The target was GTP cyclohydrolase 1 type 2 homolog from Bacillota.

Target sequence, possibly a single domain: MKITSILNYLDTIAPLDKCVQQDNIGLIIKGKENIARVAVCLDLTKEAAEYSILSKADLLITHHPVIYEPLYKIESDELIAVISNSIGVICLHTNYDTARLNDVLAQKCFISNTQEIFYENGISLGRTGITEKMSFYDYINKVKTNLDIDKVKITGKIPNKVSKVAVCTGSSGSFADSIKSLDADVFITGELKYDVIKSIAFKGPVIVELGHYESEECFIDDIASLLNEEFPSLDVLKFKKRISSYI

Starting nanobody, numbered sequentially rather than by an antibody scheme: EVQLQASGGGLVQAGGSLRLSCAASGSTSNIPSMAWYRQSPGKERELVAKSLGNWLYYADSVKGRFTISNDAAKNTVDLQMNSLKPEDTAVYYCNAILLDLIPGEADFEYVWGQGTQVTVSS

Here is the predicted structure of the unmutated complex.
């Protein structure tokens, strides 16, 4: 499979020009032109690079940028390792958040009739909608089971019943003012810094933090499924490893 | 089961050379990652050199003096140590990373060899 065919497909499902300002996405590291095996993960970590090399992947697809700022020096072991093994790297970041990821998270959270919320640079980074009416604890346990999450962080006044739910993958702190005014019972996100939590606690929906990685892990299955459907001859591998644990 | 055997240690004068070998046995075909670690008395084990596919890593303290290489004739991964210094005195261990390709989850298994003593006299 040619890398250009994969890039063109990815651009159709998550247009690269539909992203936040200065988002470093698309083909970031040029590698092999002919692709038989793809690895998918959230981040280019040391372990993700090792996985890609040991599994003999030709291409790595990440959700988070592998180069955030222009580099004068390439000193990252992970970058050097993938470059040295001719492994290309494609990043699908906020273009994927707006095109698919928040819809996927919403579906995993049992949210239907979704509408776009939280705009940046003309693109939506969140979804709001409705779920079957149930108790807060029953709802959250259903979500935790479906996402395979052991613990979540809850801030604010816990509602008796839940039916309106909003989601935003990853870090949603830039939308603090919008979170306060949400017409929702529950807001589900990856993470918020303490200063943001302090400023919005008890002023809008109850806030449920899944963890940054945990809120975006569904990226891996979604991309792998799409690639397997479009390119049946492609061998698509998934690298899932949560960096943090709770005791 | 993969087993590693490190050899080639010994006593050498400062400025001298040694070649360490790590032989792998068991289901060893195509082990893409081998590493050399060392542990000096009273210190933690440190990574010295690593081969990961086409990528070679060296700790700053050994860069330019040590070379990791594959010896296909002997089915070993070797560490050539040149211009040895007294601070290179340590027990040297080889390590391999085994990858279990389980759909939806990666699992690494580390296999360690027995150590080999390197002593560099001043």
């Amino acid at each position: 499979m040619k890398i250009t065919s994969i890039l063109n497909y990815l651009d159709t499902i998550a247009p690269l020009d539909k992203c936040v300002q200065q988002d470093n996405i698309g083909l970031i590291i040029k590698g092999k032109e002919n692709i038989a095996r793809v690895a998918v993960c959230l981040d280019l970590t040391k372990e993700a690079a090792e996985y890609s090399i040991l599994s003999k992947a030709d291409l790595l697809i990440t959700h988070h940028p592998v180069i955030y700022e222009p580099l004068y020096k390439i000193e990252s072991d992970e970058l050097i390792a993938v470059i040295s093994n001719s492994i290309g790297v494609i990043c699908l970041h906020t273009n994927y958040d707006t095109a698919r990821l928040n819809d996927v998270l919403a579906q995993k959270c049992f949210i239907s009739n979704t509408q776009e919320i939280f705009y940046e640079n003309g693109i939506s980074l969140g979804r709001t909608g409705i779920t079957e009416k149930m108790s807060f604890y029953d709802y959250i346990n259903k979500v935790k089971t479906n996402l395979d999450i052991d613990k979540v962080k809850i801030t604010g006044k816990i509602p008796n019943k839940v039916s309106k739910v909003a989601v935003c993958t990853g870090s949603s702190g830039s939308f603090a003012d919008s979170i306060k005014s949400l017409d929702a019972d529950v807001f589900i996100t990856g993470e918020l810094k303490y200063d943001v939590i302090k400023s919005i606690a008890f002023k809008g929906p109850v806030i449920v933090e899944l963890g940054h990685y945990e809120s975006e892990e569904c990226f891996i299955d979604d991309i792998a499924s799409l690639l397997n459907e479009e390119f049946p001859s492609l061998d698509v591998l998934k690298f899932k490893k949560r960096i943090s644990s709770y005791i | 089961e993969v087993q590693l055997q490190a050899s080639g240690g010994g006593l050498v004068q400062a400025g001298g050379s040694l070649r360490l070998s790590c032989a792998a046995s068991g289901s060893t075909s195509n082990i893409p990652s081998m590493a050399w670690y060392r542990q000096s008395p009273g210190k933690e084990r440190e990574l010295v050199a690593k081969s990961l596919g086409n990528w070679l890593y060296y700790a700053d303290s050994v860069k330019g003096r040590f070379t990791i290489s594959n010896d296909a004739a002997k089915n070993t991964v070797d560490l050539q140590m040149n211009s040895l210094k007294p601070e290179d005195t340590a027990v040297y261990y080889c390590n391999a990373i085994l990858l279990d390709l389980i759909p939806g989850e990666a699992d690494f298994e580390y296999v360690w060899g027995q150590g080999t003593q390197v002593t560099v006299s001043s």

All structures and binding effects described here are computational predictions, not experimental findings.

## Design 1: G53H

With G53H in CDR2, the binder was predicted to bind worse than the starting design. Its Gly53 had only grazed target Ile53 and Asn85. The variant could not be placed reliably on the target, so a lack of room for the histidine ring was only a possible explanation.

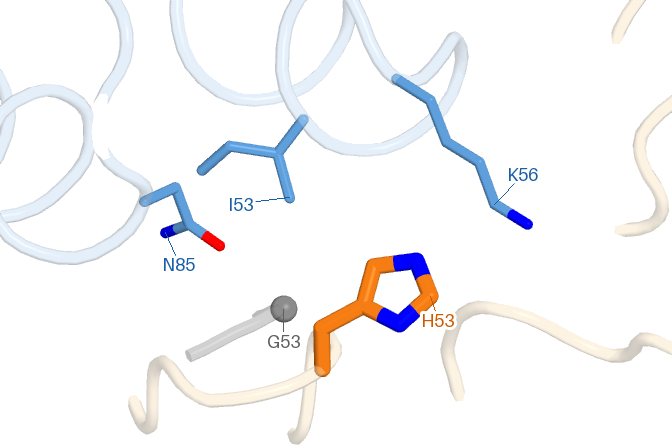
G53H near target Ile53, Lys56 and Asn85, with the old side chain in gray, the new one in orange and target residues in blue. These views use one predicted model apiece and draw its polar contacts as dashes; the description keeps to bonds found in a majority of the models.

## Design 2: I97M

As a variant of the running best, I97M in CDR3 was a weaker predicted binder. Binder Ile97 had rested against Leu54 on a target helix. Methionine is also hydrophobic but is longer and more flexible, and may have fitted less well. Its own contacts were uncertain because no dependable binding mode emerged.

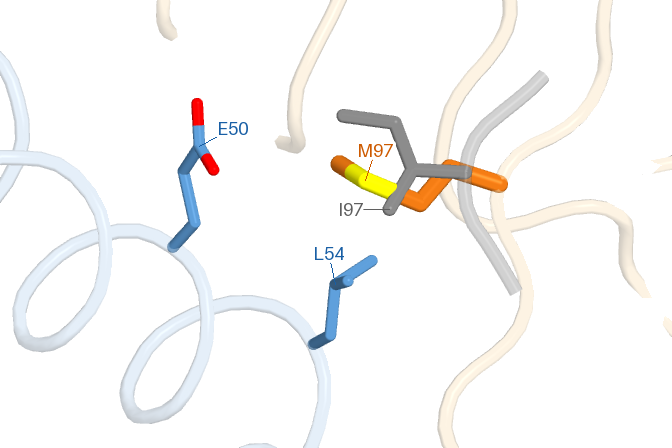
I97M beside target Glu50 and Leu54.

## Design 3: I97Y

Incorporating I97Y was expected to reduce affinity. The edit replaced the compact aliphatic group facing target Leu54 with a large ring bearing a hydroxyl. Crowding was plausible, but the modelled complex was too uncertain to show it.

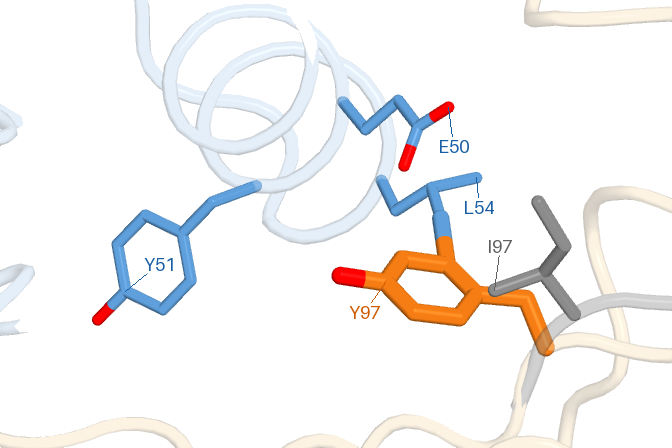
I97Y beside target Glu50, Tyr51 and Leu54.

## Design 4: F108W

In the F108W variant, the predicted interaction was weakened. Phe108 in the binder's CDR3 had lain against target Glu47, Glu50 and Tyr51. The larger indole may not have fitted along this helix, although its position could not be established. The starting design remained the running best.

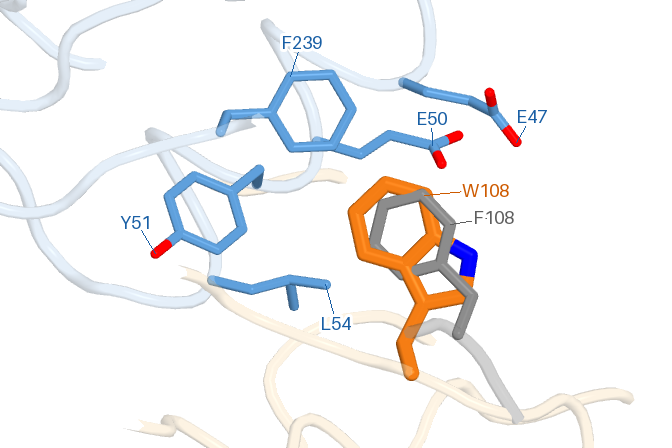
F108W near target Glu47, Glu50, Tyr51, Leu54 and Phe239, with the variant overlaid on the earlier design's pose.

## Design 5: P32V

As for P32V in CDR1, the binder ended up with far better predicted binding and became the running best. Valine touched target Leu54, as proline had, and the differences lay elsewhere. Binder Asn54 gained a hydrogen bond to the backbone of target Ser84, binder Leu101 met target Leu237, and binder Gly104 formed a main-chain hydrogen bond with target Lys238. Binder Leu99 lost contact with target Leu54, and binder Phe108 with target Glu47. Removing proline's backbone constraint may have let the loops settle more favorably.

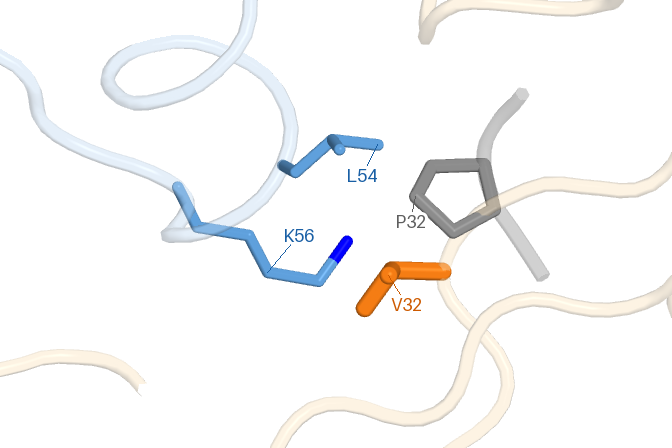
P32V beside target Leu54 and Lys56.

## Design 6: G104F

Compared with the running best, G104F in CDR3 was predicted to be about equally effective and was not retained. Phenylalanine kept the main-chain hydrogen bond to target Lys238 and added packing against target Ala224, Asn228, Val236 and Lys238. The extra contact brought no evident benefit, suggesting that the backbone mattered more here than the side chain.

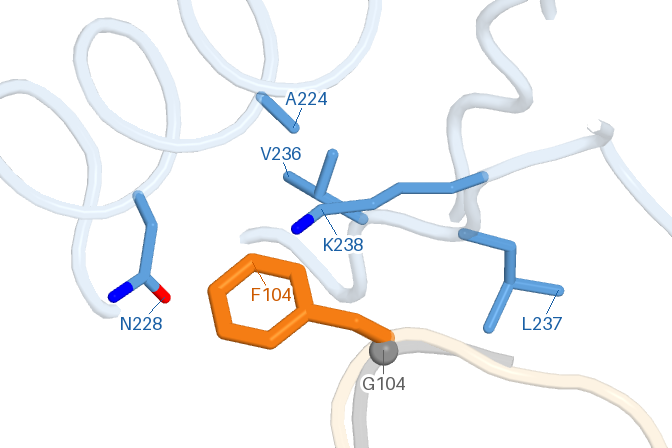
G104F among target Ala224, Asn228, Val236, Leu237 and Lys238.

## Design 7: A106I

Introducing A106I in CDR3 was expected to reduce affinity sharply. Binder Ala106 had sat against target Tyr51 and hydrogen-bonded to it through its backbone, whereas isoleucine touched target Ser55 and Leu237 instead. Binder Leu101 also lost contact with target Leu237, and binder Gly104 lost its bond to target Lys238. The bulkier residue probably displaced the loop.

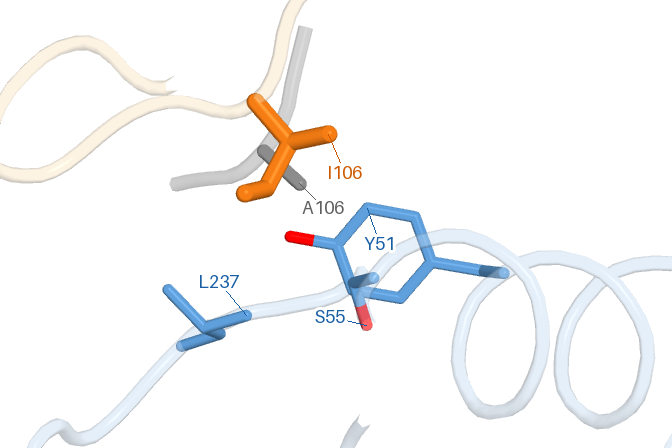
A106I near target Tyr51, Ser55 and Leu237.

## Design 8: V32Q

In the V32Q variant, the modelled interaction was greatly weakened. Glutamine still reached target Leu54. Binder Leu52 lost its backbone hydrogen bond to target Asn85, while binder Asn54 gained contact with target Ser84. A long polar side chain was probably a poorer partner for the target leucine than compact, nonpolar valine.

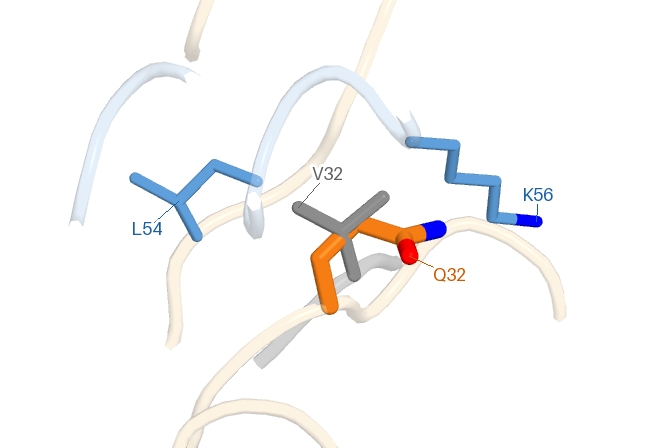
V32Q beside target Leu54 and Lys56.

## Design 9: L52Y

With L52Y in CDR2, the binder was predicted to bind about as well as before, and the running best was unchanged. Like leucine, tyrosine lay against target Glu50, Ile53 and Leu54. However, the backbone hydrogen bond to target Asn85 disappeared, as did the contact between binder Ile97 and target Leu54. The broader ring may have offset these losses.

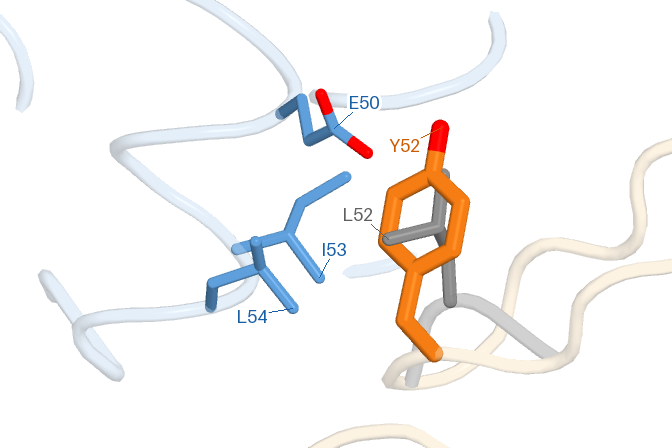
L52Y beside target Glu50, Ile53 and Leu54.

## Design 10: L101Q

As a variant of the running best, L101Q in CDR3 was a comparable predicted binder and was not kept. Leucine had touched target Arg37 and Leu237. Glutamine retained the Arg37 contact and exchanged the other for a hydrogen bond to target Asp235.

The backbone of binder Gly104 switched its bond from target Lys238 to Asp235, binder Ala106 lost its bond to target Tyr51, and binder Asn54 gained contact with target Ser84. The new interactions appeared to balance those lost.

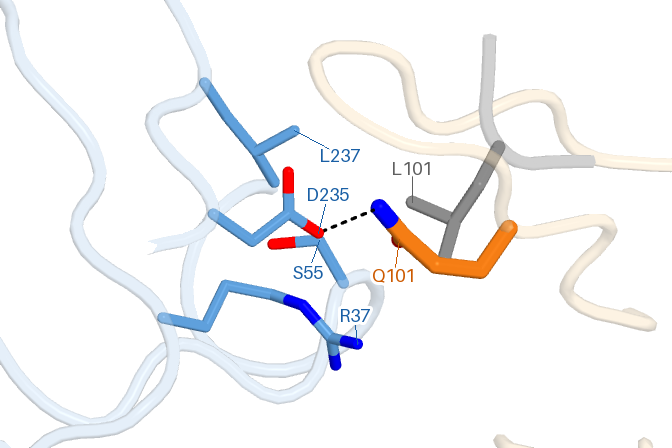
L101Q near target Arg37, Ser55, Asp235 and Leu237.

## Design 11: G104Q

Incorporating G104Q was not expected to alter affinity appreciably, and glycine was retained. Glutamine preserved the main-chain bond to target Lys238, while its side chain lay against that residue and hydrogen-bonded to it. As with phenylalanine, added contact gave no clear gain, perhaps because it came at a cost in flexibility or solvation.

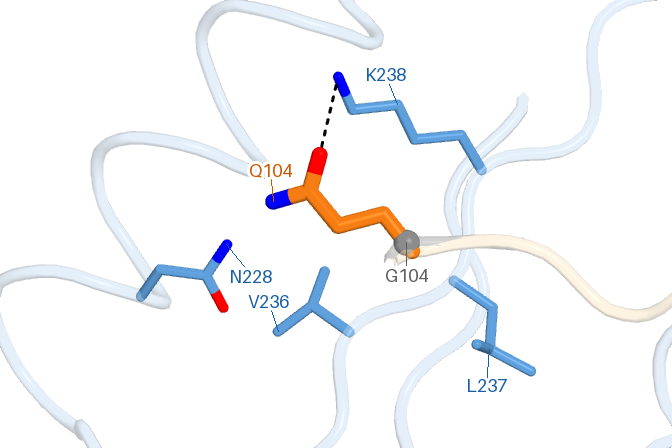
G104Q near target Asn228, Val236, Leu237 and Lys238.

## Design 12: L101V

In the L101V variant, the computed interaction was weakened. Valine still touched target Arg37 but no longer reached Leu237 on the target's strand. Glutamine had also given up that contact, but had gained a hydrogen bond that the shorter, nonpolar valine could not supply. This suggested that the position needed enough length to engage a partner beyond Arg37.

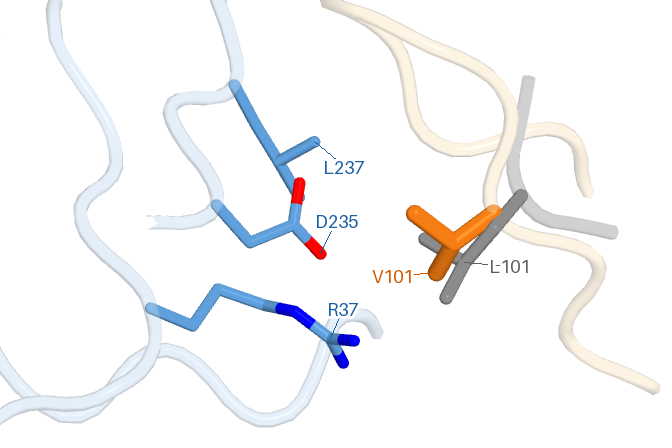
L101V near target Arg37, Asp235 and Leu237.

## Design 13: N54Y

As for N54Y in CDR2, predicted binding ended up about the same, and the edit was not carried forward. Tyrosine kept the backbone hydrogen bond to target Asn85 and packed against that residue, but lost asparagine's bond to the backbone of target Ser84. Binder Ala106 also gained contact with target Ser55. Packing seemed to substitute for the polar interaction without improving on it.

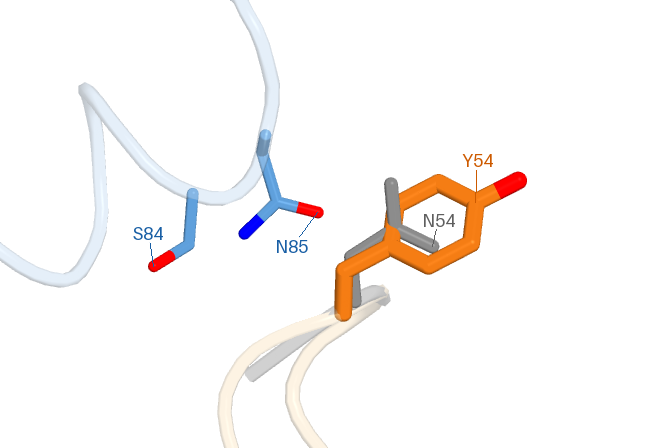
N54Y beside target Ser84 and Asn85.

## Design 14: I97L

Relative to the running best, I97L was a far weaker predicted binder. Leucine still touched target Leu54, and binder Leu52 lost its backbone bond to target Asn85. That bond had also been lost in L52Y without penalty, so the contacts did not explain the size of the drop. Together with the methionine and tyrosine variants, the result suggested a need for isoleucine's β-branched shape.

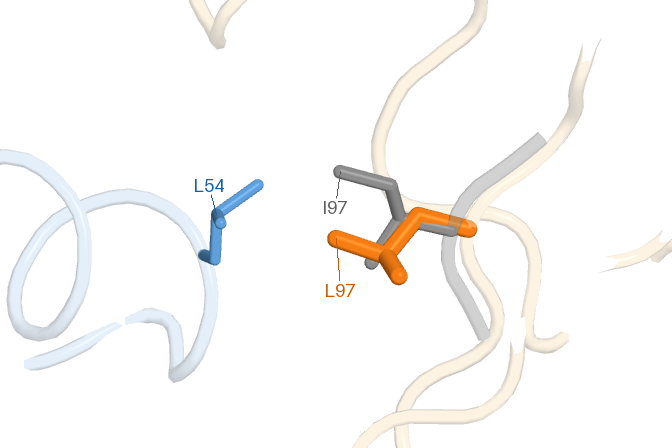
I97L beside target Leu54.

## Design 15: W55Y

Introducing W55Y in CDR2 was expected to boost affinity, and the variant became the running best. Tryptophan had rested against target Asp77 and Ala81. Tyrosine hydrogen-bonded to Asp77 and packed against Ile80 and Ala81 on the same helix, while binder Asn54 gained contact with target Ser84. The phenol probably suited this mixed surface by offering a hydroxyl to the acidic residue and a ring to the nonpolar ones.

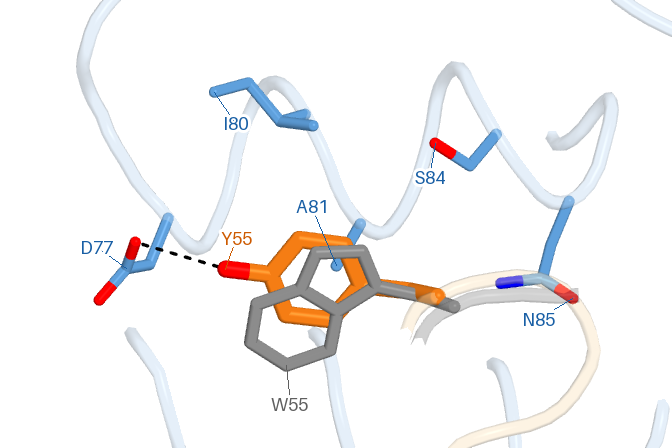
W55Y near target Asp77, Ile80, Ala81, Ser84 and Asn85.

## Final design and target preferences

The best design overall carried P32V and W55Y. It was predicted to bind far better than the starting nanobody, with a confidently modelled interface.

Final sequence: EVQLQASGGGLVQAGGSLRLSCAASGSTSNIVSMAWYRQSPGKERELVAKSLGNYLYYADSVKGRFTISNDAAKNTVDLQMNSLKPEDTAVYYCNAILLDLIPGEADFEYVWGQGTQVTVSS

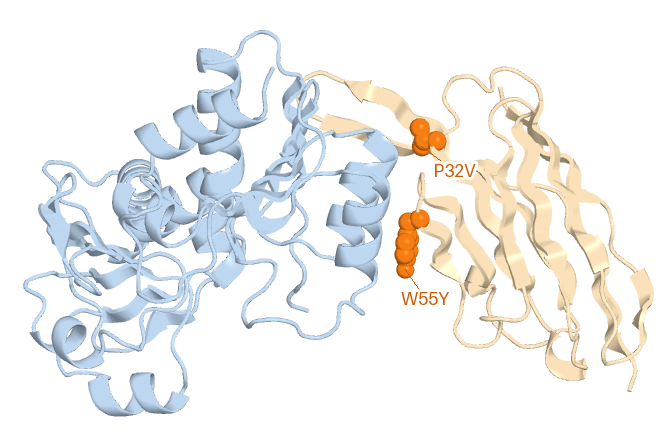
The final complex, with the target in pale blue, the binder in pale orange and side chains that differ from the start as orange spheres.

The predictions favored closely fitted hydrophobic residues around target Leu54, which was contacted by binder Val32, Leu52, Ile97 and Phe108. Valine was the best residue tried at binder position 32 and isoleucine at 97, while 52 accepted leucine or tyrosine. Binder Lys50 formed a salt bridge with target Glu50, although its contribution was not tested.

On the helix bearing target Asp77, the predictions favored an aromatic hydrogen-bond donor, binder Tyr55, with asparagine or tyrosine at binder position 54. In CDR3, they favored a small residue at 106 against target Tyr51, and a side chain at 101 long enough to reach target Leu237 or bond to target Asp235. Binder position 104 engaged target Lys238 through its backbone and gained nothing evident from larger side chains.

The predictions argued against added bulk at binder positions 53, 106 and 108, though the evidence at 53 and 108 was less certain. They also disfavored proline or glutamine at 32, valine at 101, and every replacement tried for Ile97.